# Substitutions in a minibinder against elongation factor Ts

The target was elongation factor Ts from Eubacteriales.

Target sequence: MLATHMGGKIGVLVDVETDVVNDAVKEMAKNVAMQIAALKPQYTSDSEVSAEYIEYEKEILMAQIQNDPKESQKPAKVIEGMITGRIKKELKEICLLDQTYVKAEDGKQSVAKYVERVAKENGAKITVKGFVRYETGDGIEKKEENFAEEVAKQMEN

Starting binder, 67 residues: QSLKHPPYFILLDKKGEAILPILRVTQEQFKEFKSLAESGDEEKLERLIEELEEESEREEKEKKKSQ

Modelled complex:
């Protein structure tokens, strides 16, 4: 029981610029952090994504299309549109503000729209400036090591 | 008046459930956490998380005193 509750943690810090601080904005920050923990975005917005990354991803997608006998036979302009569309979909998955908000009632509302709604409902100007996500990937192993070290320290006293 | 940049710290378990109440941190703590995450200094990150856990527990005790 204790080992599973103490193993593996996800720390999320969210930098929220806001002119209103109340319980609604705090709840919004919590919901955004839970989104980050669950979906592991790499960026806050798509403006942070490098051109080199996008070109690399286009090369991968082109290779995938060329290896699919049905898709590789399509006209070049159609393939170009497919790659553009798949890149746009990928950016929506890795950029927090463009992700579909997991608690969206319509299953479509983006995180950006959720934040905008909270801002309007509370008379606030809210910007998610950035975030940091850290998962203790070796939490179980580190906890076991820490336990042994803790016992050793107490035995020295 | 306004806390224009109230960075929030949320600690979650692997299932995505909050372990501790949301904590406001300083911009300095946010920047330190970000720098450590980018450099991959896991030992210092773990220590900072422990400090934030302790701060959250202190705030909970203070809230109970004011109730």
């Amino acid at each position: 029981m204790l080992a599973t509750h103490m193993g593996g943690k996800i720390g999320v810090l969210v930098d929220v610029e806001t002119d209103v601080v109340n319980d609604a904005v705090k709840e919004m920050a919590k919901n955004v952090a839970m989104q980050i923990a669950a979906l592991k975005p790499q960026y806050t917005s798509d403006s942070e994504v490098s051109a080199e990354y996008i070109e690399y991803e286009k090369e991968i997608l082109m290779a995938q299309i060329q290896n699919d006998p049905k898709e590789s036979q399509k006209p070049a302009k159609v393939i170009e549109g497919m790659i553009t569309g798949r890149i746009k979909k990928e950016l929506k998955e890795i950029c927090l503000l463009d992700q579909t908000y997991v608690k969206a009632e319509d299953g479509k509302q983006s995180v950006a729209k959720y934040v905008e709604r909270v801002a309007k409902e509370n008379g606030a100007k809210i910007t998610v400036k950035g975030f940091v996500r850290y998962e203790t990937g070796d939490g179980i192993e580190k906890k076991e090591e820490n336990f042994a070290e803790e016992v050793a320290k107490q035995m020295e006293n | 008046q306004s806390l224009k940049h109230p960075p929030y710290f949320i600690l979650l378990d692997k299932k995505g459930e909050a372990i501790l109440p949301i904590l406001r941190v300083t911009q300095e703590q946010f920047k330190e956490f970000k720098s450590l995450a980018e450099s991959g200094d896991e030992e210092k990150l773990e220590r900072l998380i422990e400090e934030l856990e302790e701060e959250s527990e202190r705030e909970e005790k203070e809230k109970k005193k004011s109730q």

All structures and binding outcomes here were predicted computationally, not measured.

## Trial 1: L12R

Binder L12, in the strand, formed a backbone hydrogen bond with target I10 and rested against M34. L12R ranked far worse than the template (the best design so far, here the starting binder). No reliable binding mode emerged, possibly because arginine put a charge into a hydrophobic spot.

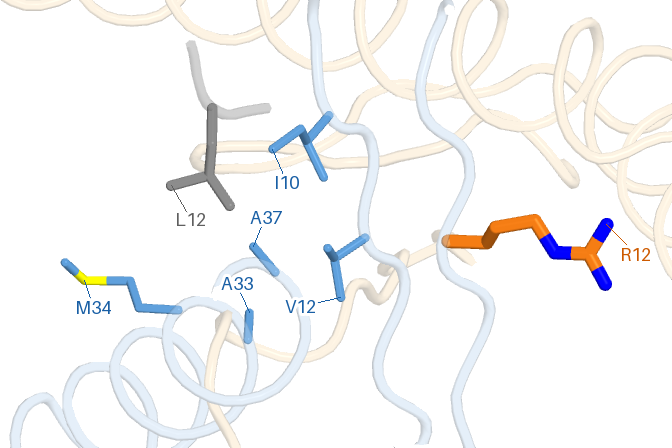
L12R overlaid on the earlier pose near target I10, V12 and M34, with the old side chain gray, the new one orange and target residues blue. Dashes in these pictures mark polar contacts in a single prediction; only those that persist from model to model count as bonds in the text.

## Trial 2: Y8R and L45A

Binder Y8 hydrogen-bonded to target V14 through the backbone and lay against V16, K26 and A29, while L45, in the second helix, met target Y134. The pair was expected to reduce affinity sharply, and its placement was uncertain. Either change could have removed useful nonpolar contact.

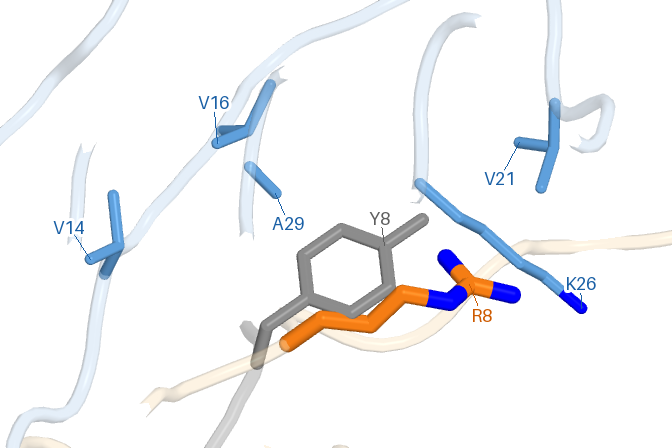
Y8R overlaid on the earlier pose beside target V16, K26 and A29.

## Trial 3: L3H, Y8W, K34Y and E53W

Binder L3 grazed target T18, Y8 lay on V16, K26 and A29, K34 touched V132, and E53 formed a salt bridge with K9. The variant ranked much lower, with no dependable pose. Three large aromatics may have crowded the interface, but none was tested alone.

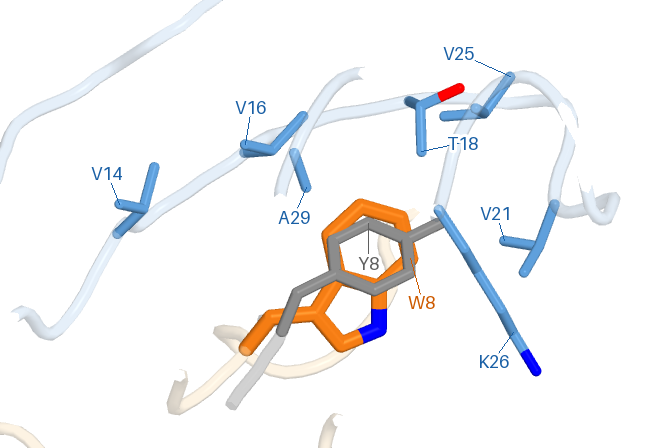
Y8W near target V16, K26 and A29.

## Trial 4: D13S and F33L

Binder D13, in a loop, brushed target G8 and I10. F33, in the first helix, covered target L13, V132 and Y134. Together the substitutions ranked far worse and left the pose unresolved. Leucine may have underfilled this hydrophobic patch, although D13S could also have mattered.

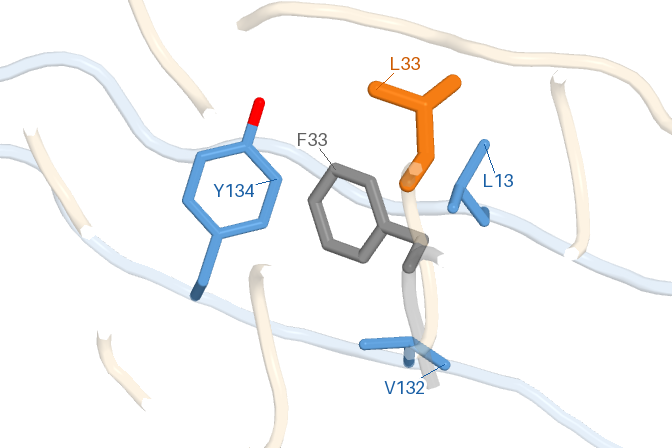
F33L with target L13, V132 and Y134.

## Trial 5: P7V, Y8I, I10W and F33L

In the binder strand, P7 skimmed target V14 and D15, while Y8 and I10 paired with the backbones of V14 and V12 and touched A29 and A33, respectively. Binder F33 again started on the target's hydrophobic patch. This combination ranked worse and could not be placed reliably. Reshaping so many side chains probably spoiled the fit.

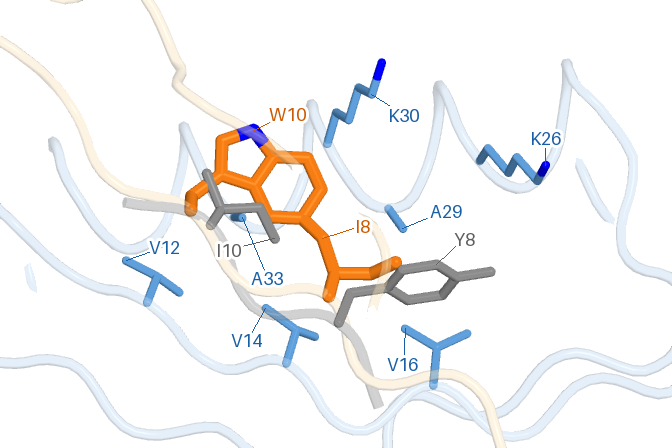
I10W and Y8I near target V12, V14, A29 and A33.

## Trial 6: F30R

Binder F30, in the first helix, sat against target L13, D15, F131 and V132. A large reduction in affinity was expected from F30R, which had no clear binding mode. Arginine could in principle pair with target D15, but the mostly nonpolar site apparently needed the ring.

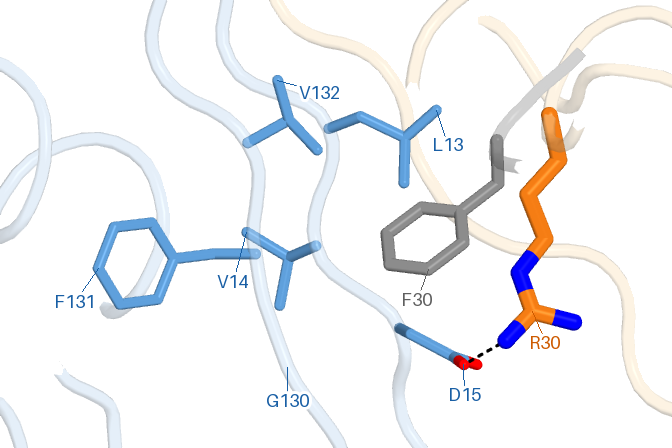
F30R among target L13, D15, F131 and V132.

## Trial 7: I22E

Binder I22, in the loop after the strand, lightly touched target K26, A29 and K30. I22E ranked lower. Glutamate only grazed target K30 and formed no salt bridge. Binder I10 gained contact with K30, but Y8 lost target V16 and R24 approached the like-charged K26, suggesting an unfavorable loop shift.

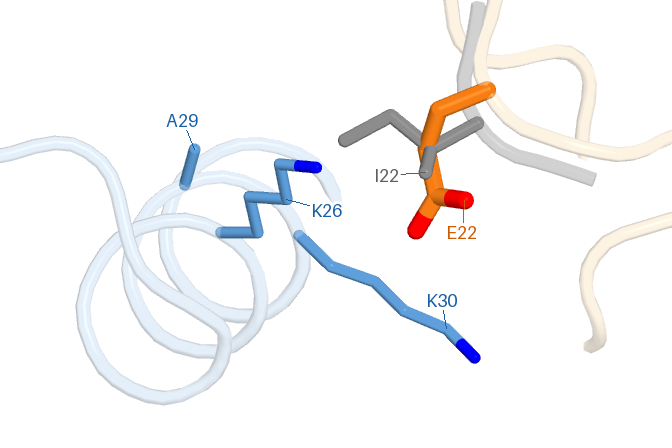
I22E beside target K26, A29 and K30.

## Trial 8: L11F, L12I, F30L and E42K

Binder L11 touched target K9, L12 met I10 and M34, F30 occupied the site around F131, and E42 leaned on Y134. The set ranked far worse, without a trustworthy pose. Altered strand side chains and the lost ring at position 30 were both plausible causes.

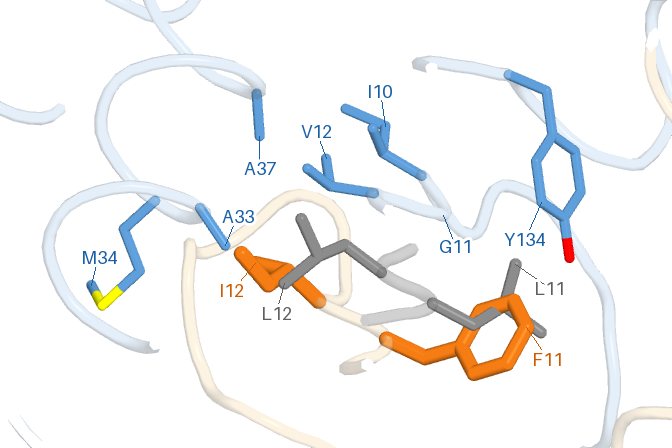
L12I and L11F near target I10, G11, V12 and M34.

## Trial 9: I22N

This trial revisited binder I22 and its light contact with target K26, A29 and K30. Asparagine was expected to reduce affinity greatly, and no pose was well supported. With I22E, this suggested that polar side chains suited the position poorly, though such faint contacts did not explain the size of the drop.

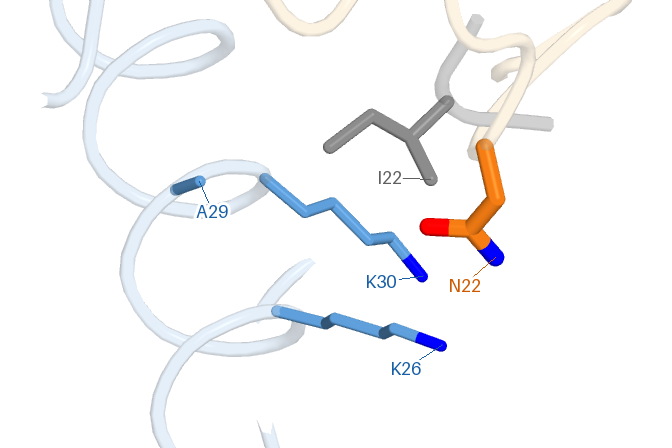
I22N beside target K26, A29 and K30.

## Trial 10: S2P, F30Y, A37V and K65A

Binder S2 and K65 had no lasting target contacts. F30 lay on target L13, D15, F131 and V132, and A37 just reached V132. The variant ranked far better and became the template.

Binder Y30 kept the ring's contacts and added a hydrogen bond to the backbone of target F131, while V37 settled against V132. P2 brushed target T18 and D19, and A65 stayed clear. Binder L3 also gained contact with target E17, K4 reached V21, and H5 hydrogen-bonded to E17. A better-anchored helix and a more ordered N-terminus may both have helped, but no substitution was isolated.

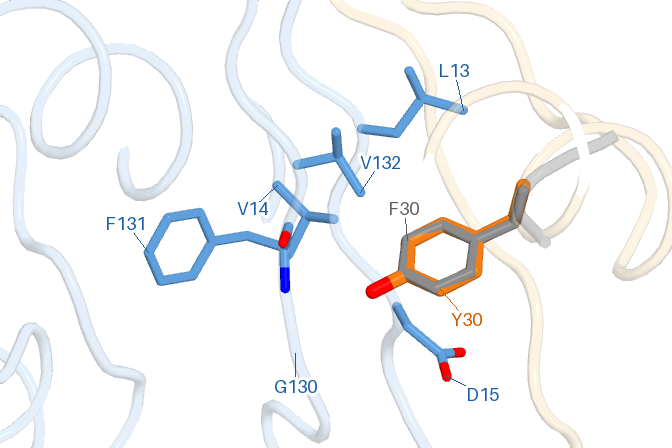
F30Y with target L13, D15, F131 and V132.

## Trial 11: A18P and E53K

Binder A18, in the loop, grazed target K30, and E53 held its salt bridge to K9. The pair was expected to enhance affinity and was carried forward. P18 nestled against target K30 and M34, binder L12 added contact with target I10, and K53 had no steady partner. Proline's added surface and rigidity may have outweighed the lost salt bridge, which was evidently dispensable here.

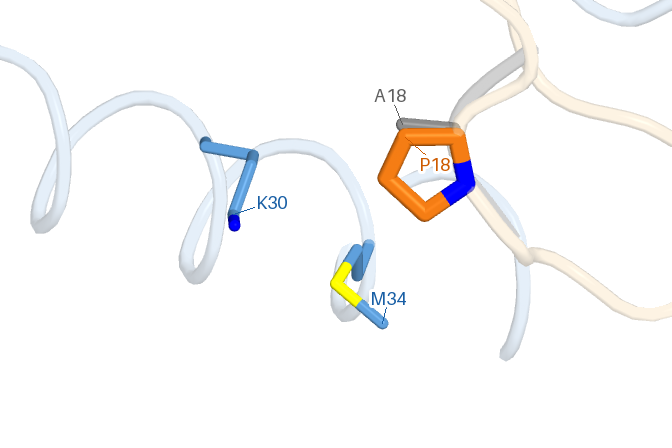
A18P against target K30 and M34.

## Trial 12: L3M, F9I, Q29E and Y30D

Binder L3 lay along target E17, T18 and D19, F9 rested on L13, Q29 skimmed L13, and Y30 filled the F131 site. Against the new template, the variant ranked far lower and lacked a credible pose. Y30D was a likely contributor, removing the ring and placing a negative charge near target D15, but the other changes could not be excluded.

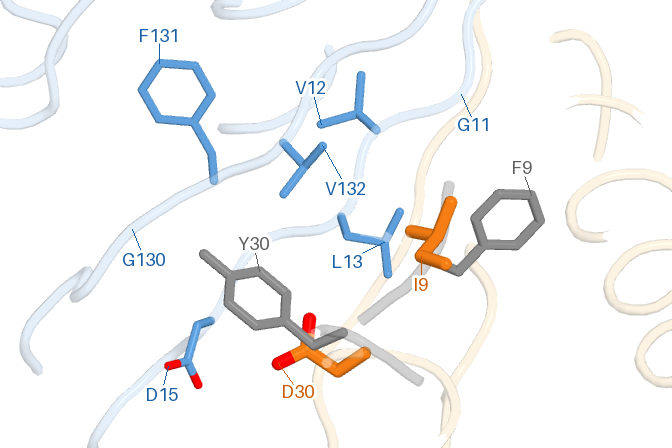
Y30D and F9I overlaid on the earlier pose near target L13, D15 and F131.

## Trial 13: Y8F

Binder Y8 still paired with target V14 and touched V16, K26 and A29. Y8F ranked about the same, so the template was kept. Phenylalanine preserved those contacts, suggesting that the hydroxyl contributed little. Elsewhere, binder K4 lost target V21, I22 lost K30, and K63 moved away from the like-charged K26.

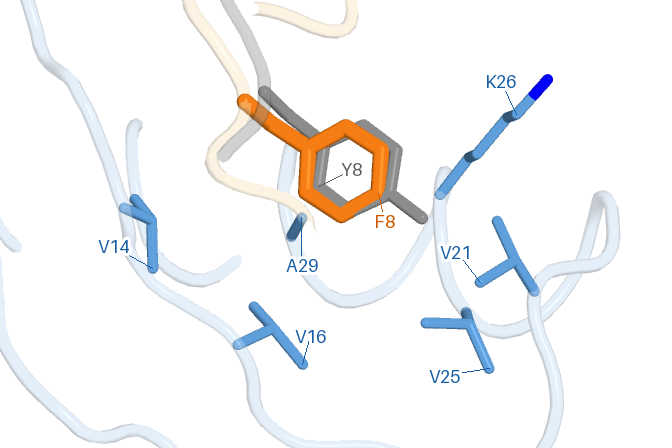
Y8F with target V14, V16, K26 and A29.

## Trial 14: I22P

In the current template, binder I22 sat more firmly against target K26, A29 and K30. I22P ranked better and became the template. Proline retained target K26 and K30, and binder K63 left the vicinity of K26, although that had also happened with Y8F without benefit. Unlike glutamate or asparagine, proline offered a nonpolar surface to the lysine stems, and it may have stiffened the loop.

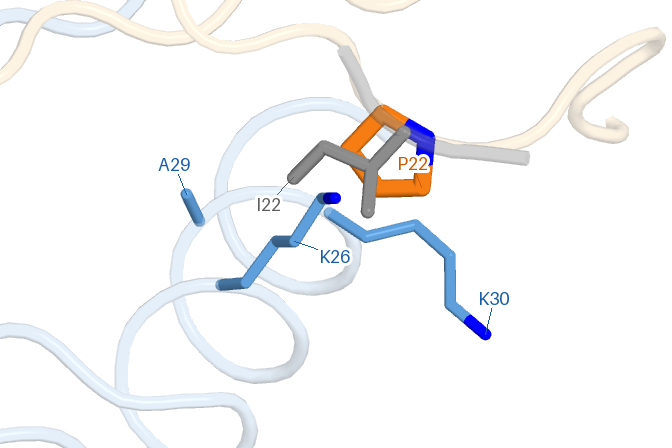
I22P beside target K26, A29 and K30.

## Trial 15: I10L and K14E

Binder I10 paired with the backbone of target V12 and touched K30 and A33, while K14 met target G7. Expected affinity fell steeply, and the binder's placement became uncertain. Leucine favors strands less than isoleucine does, but the charge reversal at position 14 could equally have been responsible.

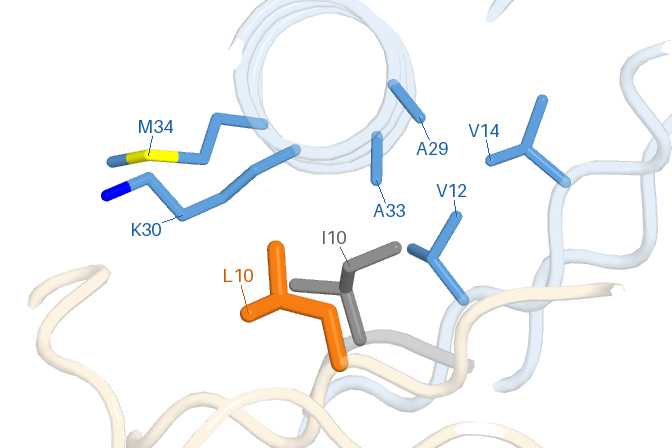
I10L near target V12, K30 and A33.

## Trial 16: E17F and R24F

Two binder loop residues were changed: E17, which brushed target M34, and R24, which brushed V21. The variant ranked much worse. F17 only grazed target E150 and Q154, F24 lay on K26, and binder V37 gained Y134. Meanwhile binder L3 lost target T18, K4 lost V21, and H5 lost its hydrogen bond to target E17. The new rings apparently did not make up for a loosened N-terminus.

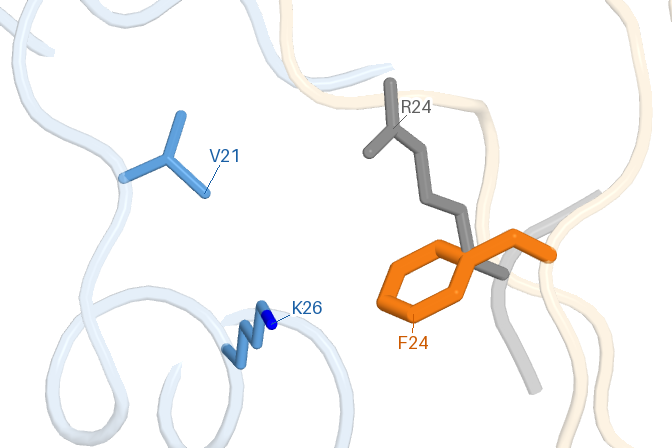
R24F near target V21 and K26.

## Trial 17: H5R and I49L

Binder H5 hydrogen-bonded to target E17, and I49, in the second helix, touched Y134 and T136. The ranking was essentially unchanged, and the template stayed. R5 traded that hydrogen bond for a salt bridge with target D15 and touched E17 and K129, while L49 kept both contacts. Target Y134 gained binder V37 but lost E42. The exchanges seemed to balance.

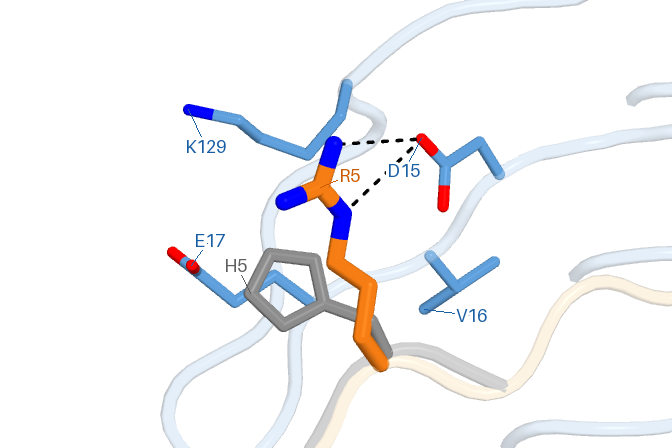
H5R with target D15, E17 and K129.

## What the target wants from a binder

The best design came from trial 14 and carried S2P, A18P, I22P, F30Y, A37V, E53K and K65A. It ranked far better than the start, with a confidently predicted interface.

Final sequence: QPLKHPPYFILLDKKGEPILPPLRVTQEQYKEFKSLVESGDEEKLERLIEELKEESEREEKEKKASQ

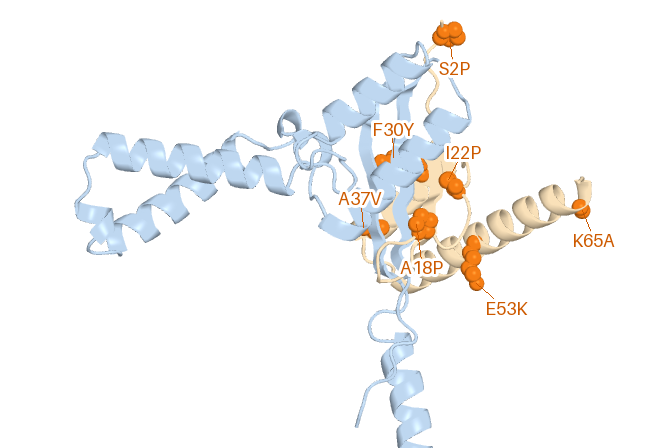
The final complex, with the target pale blue, the binder pale orange and side chains that differ from the start as orange spheres.

The predictions favor a binder that extends the target's sheet, with binder positions 4, 6, 8, 10 and 12 making backbone hydrogen bonds to target T18, V16, V14, V12 and I10. Tyrosine or phenylalanine suits position 8, and isoleucine at 10 and leucine at 12 are best retained against the target helix bearing A33 and M34. Prolines fit at loop positions 18 and 22, beside target K26, K30 and M34, though only the second was tested alone.

On the other face of the sheet, the predictions favor nonpolar cover for target L13, V132 and Y134, supplied by binder F9, Y30, F33, V37, L45 and I49. An aromatic ring at position 30 appears especially important. Hydrogen bonds from binder H5 to target E17, Q27 to D15, Y30 to F131, and E46 to Y134 and G137 complete the modelled interface.

The predictions most clearly disfavor arginine at binder positions 12 and 30 and glutamate or asparagine at 22. Smaller side chains at 30 or 33 and added aromatics at 17 and 24 also look risky, although these were tested only in combinations.